# Interface mutations in a minibinder against a 4-vinyl reductase domain

The binder covered a patch of helices and an adjoining loop on its target, a 4-vinyl reductase (4VR) domain-containing protein from Gammaproteobacteria. The helices presented charged, polar and aliphatic side chains, and the loop carried an isoleucine, a tyrosine and a threonine.

Target sequence: MQGLIFNALEEFVIKNADLSTWNTILSETDLPSGGIYTAGGRYDDSEMMALAQAVCEKLGVDQATGLEVFGKFLFGFLQTRMASVLEGRKDLFDTLENLDNTVHVNVKRLHPDAYLPFFQFEYLDTNTGYLDYRSNRKLCSLASGLIQGCADHFNSPIHLEHVECMHDGAARCRWHIKRLGD

Starting binder sequence: SRARELIDEFDELYEEIKRFSRDFLEHIERLGKFVERLKSSSEPPSPREIDVLESQLKRIAKAFEKSLRERQ

Here is the predicted structure of the unmutated complex.
């Protein structure tokens, strides 16, 4: 996982608690990296899983909730550092439709060794669609949070329904996404 | 005092990171916000606050030194 994501988690913990809490988490977690991540560096996914678990325990939330809230924060964090990635995107559904063919290509220019999950968006009508997600990481709650953060970026309130999940044995996750009116 | 020593070490590391590595700049700046809060307080830093500053400073310094060695 890219070091940029770990740096977002640090800022998330400082915002929702404090630096002392983050320092305690680092001290109580076995981290081969030593807990300092360069934004362009690549680190074992197991370090992120261990840190995410420790953060959720310290904040007193279940992991699905914690990852979703973090994913929403993570979108804003990435947007402030990689605003060009979404350049030319008109709205949420336009962005979701172009995740693999444009958005992820732009991310790969900045981080050539990034592992990016597979996304596919299918319109049902103007205001509804299915988003499919597949990744070896199976971070569905994080992906859900990122979708919501993107919706907030475009001022586009949505309702997400997680209709199929890889954690239930499906080949991929699927959300039904409905744009809420005005 | 120990707090003064650590703040001096922070200032030195911050200048080195600014000069030689953008990769660590956000890390040292986040710690810098904590240091500024300690400096602006009318009370001396608590033992817990000193431990946080020392621990974070050591982690950043170690990672930065490792980064410099790997570039050779």
């Amino acid at each position: 996982m890219q070091g940029l994501i770990f740096n977002a988690l640090e800022e998330f913990v400082i915002k929702n608690a404090d630096l002392s809490t983050w320092n305690t988490i680092l001290s109580e977690t076995d981290l081969p990296s030593g807990g300092i991540y360069t934004a362009g560096g690549r680190y074992d996914d197991s370090e992120m899983m261990a840190l995410a678990q420790a953060v959720c325990e310290k904040l007193g939330v279940d992991q699905a909730t914690g990852l979703e809230v973090f994913g929403k924060f993570l979108f804003g964090f990435l947007q402030t550092r990689m605003a060009s990635v979404l350049e030319g995107r008109k709205d949420l559904f336009d962005t979701l439709e172009n995740l693999d063919n444009t958005v992820h290509v732009n991310v790969k220019r900045l981080h050539p060794d990034a592992y990016l999950p597979f996304f596919q968006f299918e319109y049902l009508d103007t205001n509804t669609g299915y988003l499919d997600y597949r990744s070896n990481r199976k971070l569905c709650s994080l992906a859900s949070g990122l979708i919501q953060g993107c919706a907030d970026h475009f001022n586009s309130p949505i309702h997400l329904e997680h209709v199929e999940c890889m954690h239930d044995g499906a080949a991929r996750c699927r959300w039904h996404i409905k744009r809420l009116g005005d | 005092s120990r707090a003064r020593e650590l703040i001096d070490e922070f200032d030195e590391l911050y200048e080195e990171i600014k000069r030689f590595s953008r990769d660590f700049l956000e890390h040292i700046e986040r710690l810098g916000k904590f240091v500024e809060r300690l400096k602006s307080s009318s009370e001396p830093p608590s033992p817990r606050e000193i431990d946080v500053l020392e621990s974070q400073l050591k982690r950043i310094a170690k990672a930065f030194e490792k980064s410099l060695r790997e570039r050779q």

The 72-residue binder met this surface with helices 2 and 3. Nothing was measured in the laboratory: all structures and effects were computed predictions. Each mutant was compared with the parent sequence, meaning the best design at that point.

## 1. His27Asn

Binder His27, in helix 2, hydrogen-bonded to target Asn7 and the Tyr37 backbone and lay against Ile36 and Tyr37. The model indicated that His27Asn greatly weakened the interface. Asn27 kept only the backbone bond, and binder Phe24 parted from Ile36, suggesting a looser hold on the loop in this sequence background.

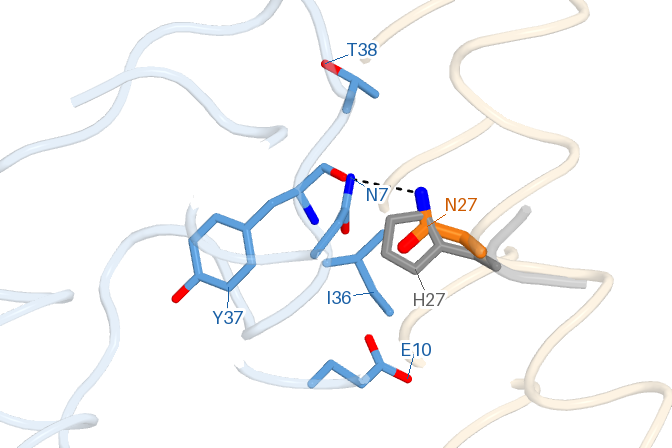
His27Asn, with the old side chain in gray, the new one in orange, and target Asn7, Glu10, Ile36, Tyr37 and Thr38 in blue. In every panel, a dashed line is a polar contact in that particular model; some don't hold up in repeat predictions, and the text doesn't count them.

## 2. Ser55Asn

Binder Ser55, in helix 3, hydrogen-bonded to target Asn23. Following Ser55Asn, the target was predicted to be bound better than by the parent sequence, and the mutation was carried forward. Asn55 kept the bond, while binder Val52 and Arg59 also engaged Asn23. Binder Gln56 lost its bond to Asn23, and Arg59 its bond to the target Gly34 backbone. The longer amide may have favored this regrouping around Asn23.

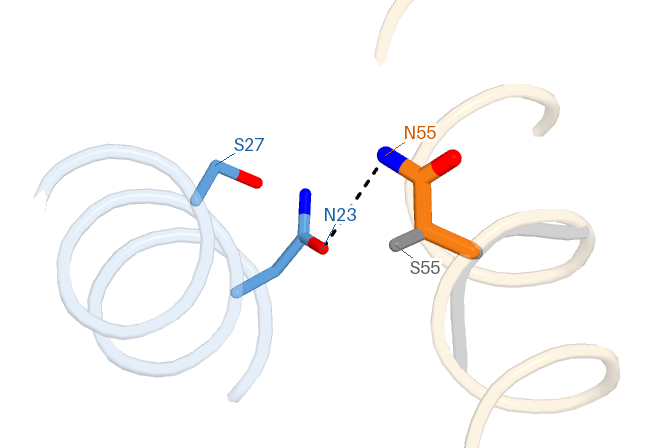
Ser55Asn with target Asn23 and Ser27.

## 3. Phe24Gln/Glu26Pro

In binder helix 2, Phe24 rested on target Ile36 and Thr38, and Glu26 formed a salt bridge with target Arg81. The prediction for Phe24Gln/Glu26Pro was impaired binding. Gln24 only grazed the loop, Pro26 made no lasting contact, and binder Asn55 lost its bond to Asn23. Lost aromatic packing, the missing salt bridge and helix strain from proline could each have contributed.

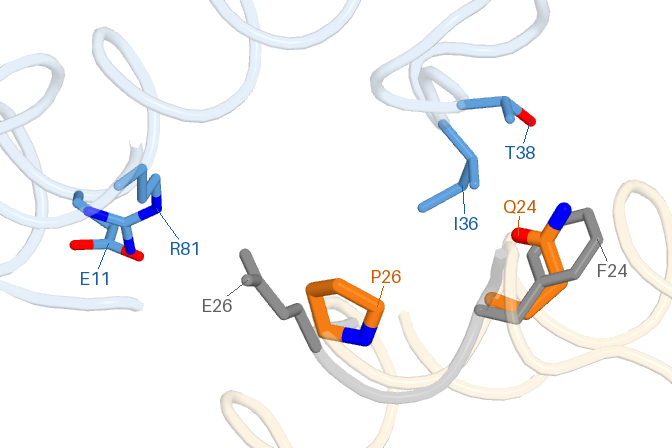
Phe24Gln/Glu26Pro with target Glu11, Ile36, Thr38 and Arg81.

## 4. Val52Ala/Ile60Tyr

In binder helix 3, Val52 contacted target Leu19, Ser20 and Asn23, and Ile60 contacted Ile36. With Val52Ala/Ile60Tyr in place, the modelled binder fell far short of the parent sequence. Tyr60 still touched Ile36, but Ala52 and binder Gln56 no longer packed against Leu19, and binder Arg48 lost its hydrogen bond to Ser20. Poorer coverage of Leu19 or the bulk of tyrosine may have been responsible.

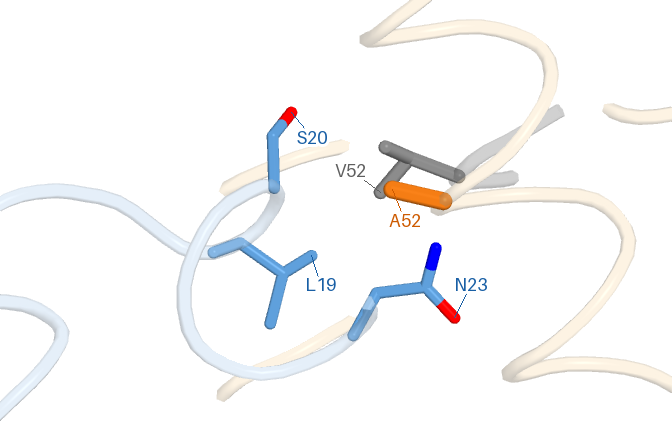
Val52Ala with target Leu19, Ser20 and Asn23.

## 5. His27Asn/Pro47Glu

Binder His27 contacted target Asn7, Ile36 and the Tyr37 backbone, whereas Pro47, early in helix 3, had no persistent partner on the target. According to the model, His27Asn/Pro47Glu strengthened the interface, and both mutations joined Ser55Asn in the parent sequence.

Asn27 kept both the backbone bond and the Ile36 packing, and binder Arg30 gained contacts with target Asn7 and Ile14. Glu47 did not engage the target. Because His27Asn alone had fared badly in the starting binder, its effect apparently depended on context, although the contributions of Glu47 and the inherited Asn55 could not be separated.

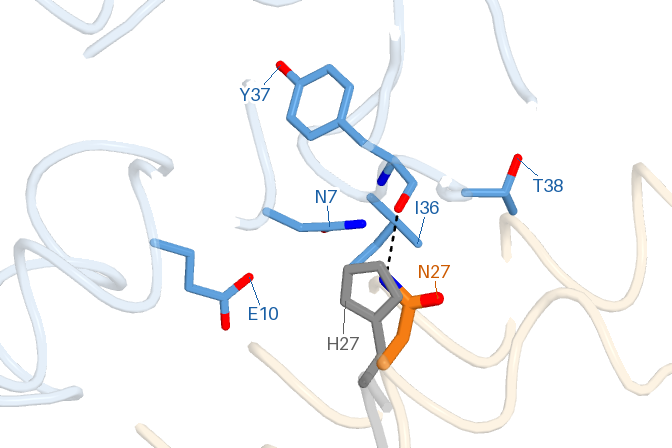
His27Asn with target Asn7, Glu10, Ile36, Tyr37 and Thr38.

## 6. Glu5Arg/Glu49Gln

Neither Glu5, in binder helix 1, nor Glu49, in helix 3, touched the target consistently. After Glu5Arg/Glu49Gln, the target was expected to be bound less well than by the parent sequence. The new residues also lacked lasting contacts, yet binder Asn55 and Arg59 lost their bonds to target Asn23, and binder Arg30 left Ile14. The effect was presumably indirect, perhaps arising from the more positive net charge.

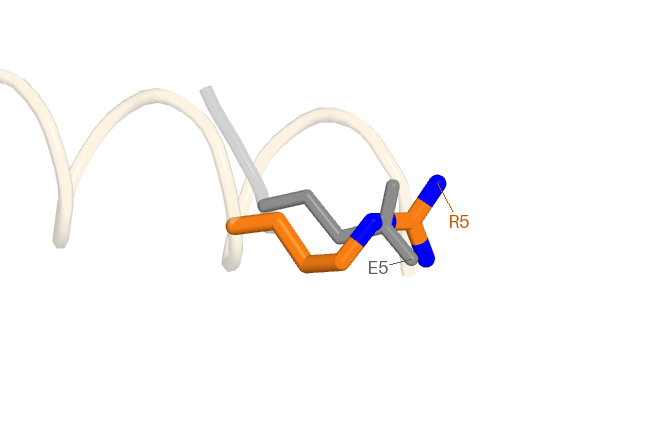
Glu5Arg, with no target residue near enough to be drawn.

## 7. Arg48Asp/Glu49Gln

Binder Arg48, in helix 3, hydrogen-bonded to target Ser20, while neighboring Glu49 had no regular partner. Modelling of Arg48Asp/Glu49Gln gave severely impaired binding. Neither new residue engaged the target, and binder Phe24 lost its packing against Ile36. The short, acidic aspartate probably could not replace arginine as a hydrogen-bond donor, though Glu49Gln was never tested alone.

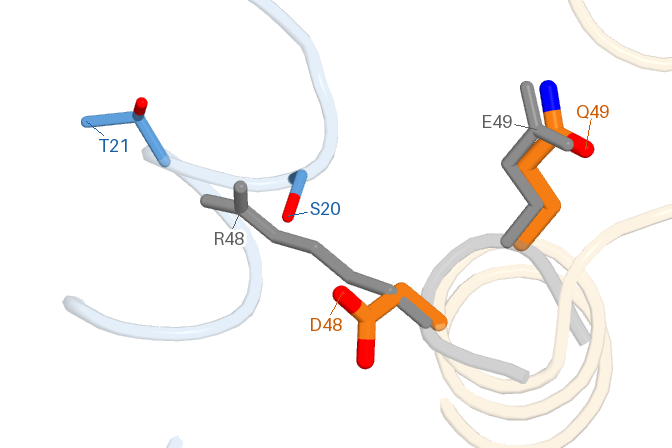
Arg48Asp/Glu49Gln with target Ser20 and Thr21.

## 8. Lys62Ala

Binder Lys62, in helix 3, made no sustained contact with the target. With Lys62Ala, the binder was predicted to underperform the parent sequence by a wide margin. It could not be placed reliably on the target, a result that the contacts did not explain.

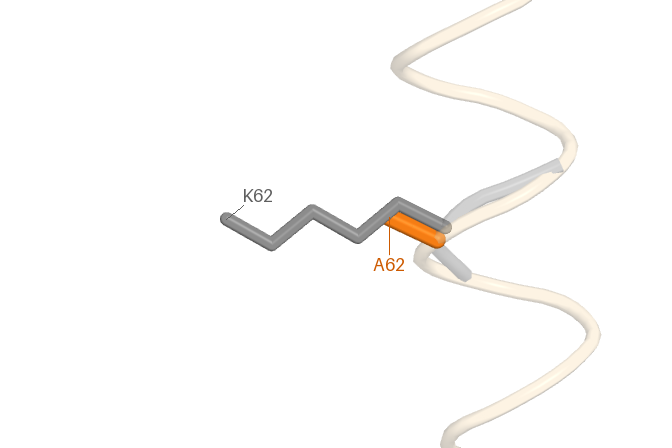
Lys62Ala, with no target residue within drawing range.

## 9. Arg37Glu

Binder Arg37, in helix 2, had no stable partner on the target. The model indicated that Arg37Glu weakened the interface greatly. Glu37 likewise found no partner, and the only contact lost was between binder Phe24 and target Ile36. The charge reversal may have acted at a distance, but the contacts offered little explanation for so large an effect.

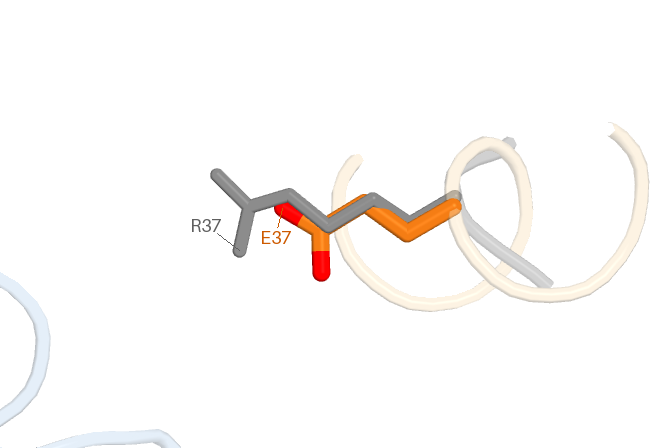
Arg37Glu, with no target residue close enough to appear.

## 10. Asn55Val/Arg59Leu

Binder Asn55 and Arg59 both hydrogen-bonded to target Asn23, and Arg59 also bonded to Ser27 and lay across Leu26 and Ile36. Following Asn55Val/Arg59Leu, predicted binding was far worse than for the parent sequence. No reliable arrangement of the complex emerged. Neither aliphatic side chain can form hydrogen bonds, so helix 3 plausibly lost a polar anchor.

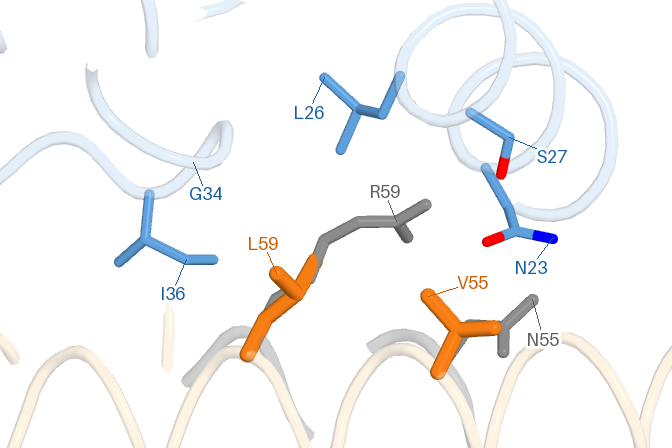
Asn55Val/Arg59Leu, laid onto the earlier design's pose, with target Asn23, Leu26, Ser27, Gly34 and Ile36.

## 11. Arg48His/Ala63Pro

In binder helix 3, Arg48 bonded to target Ser20, and Ala63 sat against target Ile36. The computed result for Arg48His/Ala63Pro was greatly impaired binding. The binder's position was too uncertain for contacts to be assigned. Proline may have distorted the helix, or histidine may have been too short to reach Ser20.

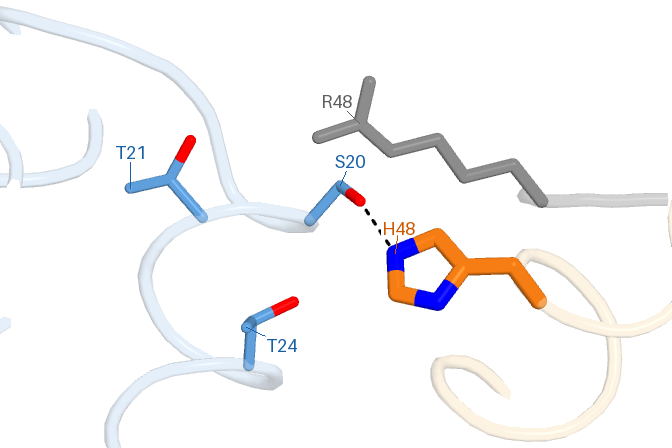
Arg48His with target Ser20, Thr21 and Thr24.

## 12. Arg30Lys

Binder Arg30, in helix 2, formed salt bridges with target Glu10 and Glu11 and packed against them, Asn7 and Ile14, close to the like-charged Arg81. With Arg30Lys in place, the binder appeared in the model to underperform the parent sequence. Lys30 kept the salt bridges but lost the packing, and binder Arg48 lost its bond to Ser20. Charge alone thus seemed insufficient to replace the broad guanidinium group.

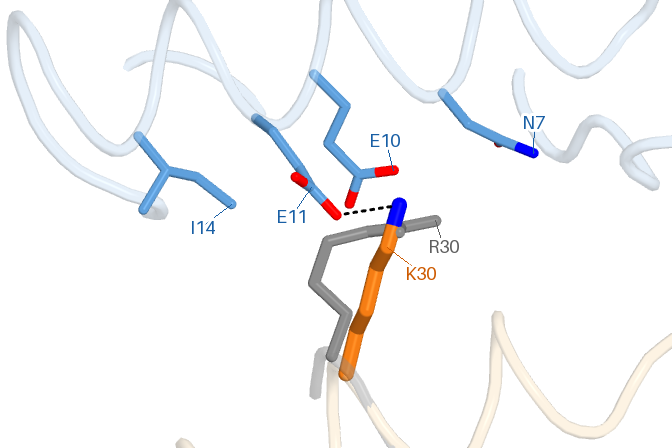
Arg30Lys with target Asn7, Glu10, Glu11 and Ile14.

## 13. Glu26Asp/Asn27Tyr

Binder Glu26 paired with target Arg81, and Asn27 contacted Ile36 and the Tyr37 backbone. In the model, Glu26Asp/Asn27Tyr sharply weakened the interface. Those interactions nevertheless survived, and Tyr27 added a bond to Asn7 and packing against Tyr37. Binder Arg30, however, no longer packed against Glu10 or Ile14. The larger ring may have displaced it, although a cost from the shorter Asp26 could not be excluded.

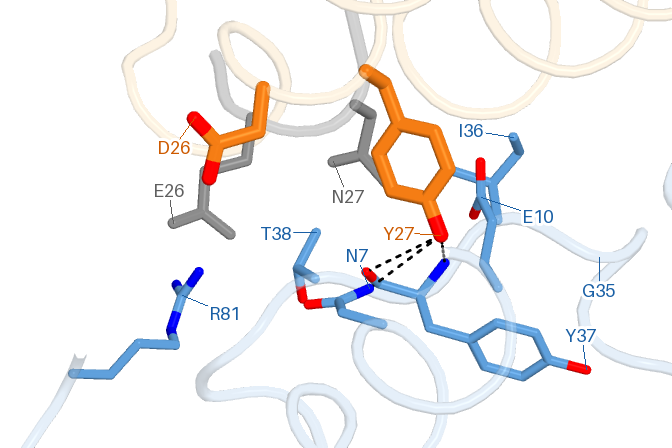
Glu26Asp/Asn27Tyr with target residues including Asn7, Glu10, Ile36, Tyr37 and Arg81.

## 14. Arg30Gln/Gln56Glu

Binder Arg30 bridged target Glu10 and Glu11, while Gln56, in helix 3, only brushed Glu10, Leu19, Trp22, Asn23 and Leu26. After Arg30Gln/Gln56Glu, the target was predicted to be bound much more weakly than by the parent sequence. The model settled on no dependable binding mode. Removing a positive charge and adding a negative one near Glu10 probably made the surfaces less complementary.

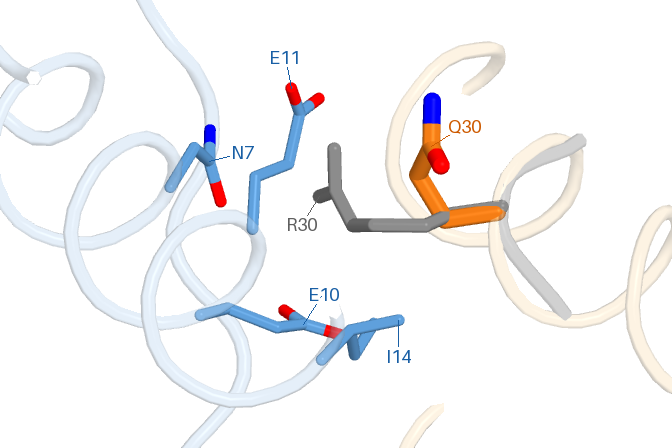
Arg30Gln, laid onto the earlier design's pose, with target Asn7, Glu10, Glu11 and Ile14.

## 15. Arg30Leu

Binder Arg30 combined salt bridges with packing across target Asn7, Glu10, Glu11 and Ile14. The prediction for Arg30Leu was impaired binding. Leu30 still lay against Glu10, Glu11 and Ile14 but could form no salt bridges. Taken with Arg30Lys, this suggested that the site favored charge and packing together.

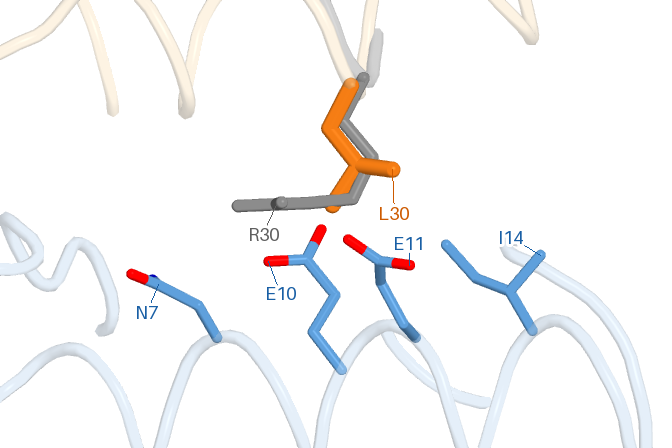
Arg30Leu with target Asn7, Glu10, Glu11 and Ile14.

## Final design and interface preferences

The best design was mutant 5, which carried His27Asn/Pro47Glu/Ser55Asn. Its interface was modelled with confidence, and it was predicted to bind far better than the starting binder.

Final binder sequence: SRARELIDEFDELYEEIKRFSRDFLENIERLGKFVERLKSSSEPPSEREIDVLENQLKRIAKAFEKSLRERQ

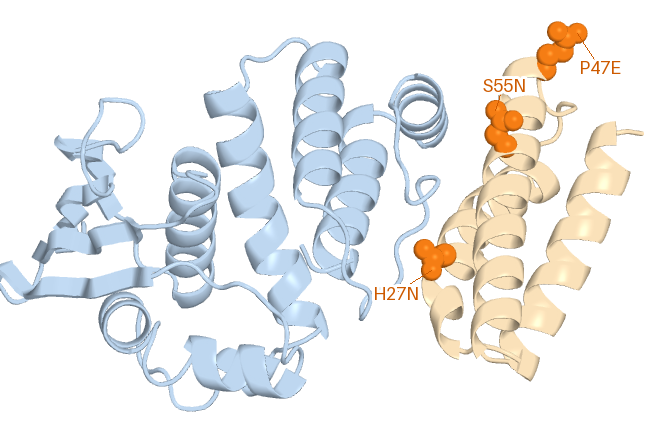
The final complex, with the target in pale blue, the binder in pale orange and the side chains that differ from the start as orange spheres.

On binder helix 2, the predictions favored arginine at position 30, supplying both charge and packing at target Glu10 and Glu11, together with Glu26 opposite target Arg81. The target loop around Ile36 was best covered by the nonpolar binder residues Phe24, Ile60 and Ala63. Asn27 bonded to that loop's backbone, but was favored only alongside Glu47 and Asn55. On helix 3, the preferred design placed Val52 against target Leu19 and used the hydrogen-bonding side chains of Arg48, Asn55 and Arg59 along target Ser20, Asn23 and Ser27.

The predictions disfavored mutants with proline within the contacting helices, tyrosine at binder position 27 or 60, aliphatic residues at 55 and 59, or acidic residues at 48 or 56, although all of these were tested as paired mutations. They also favored retaining binder Arg37 and Lys62, even though neither held a lasting contact with the target.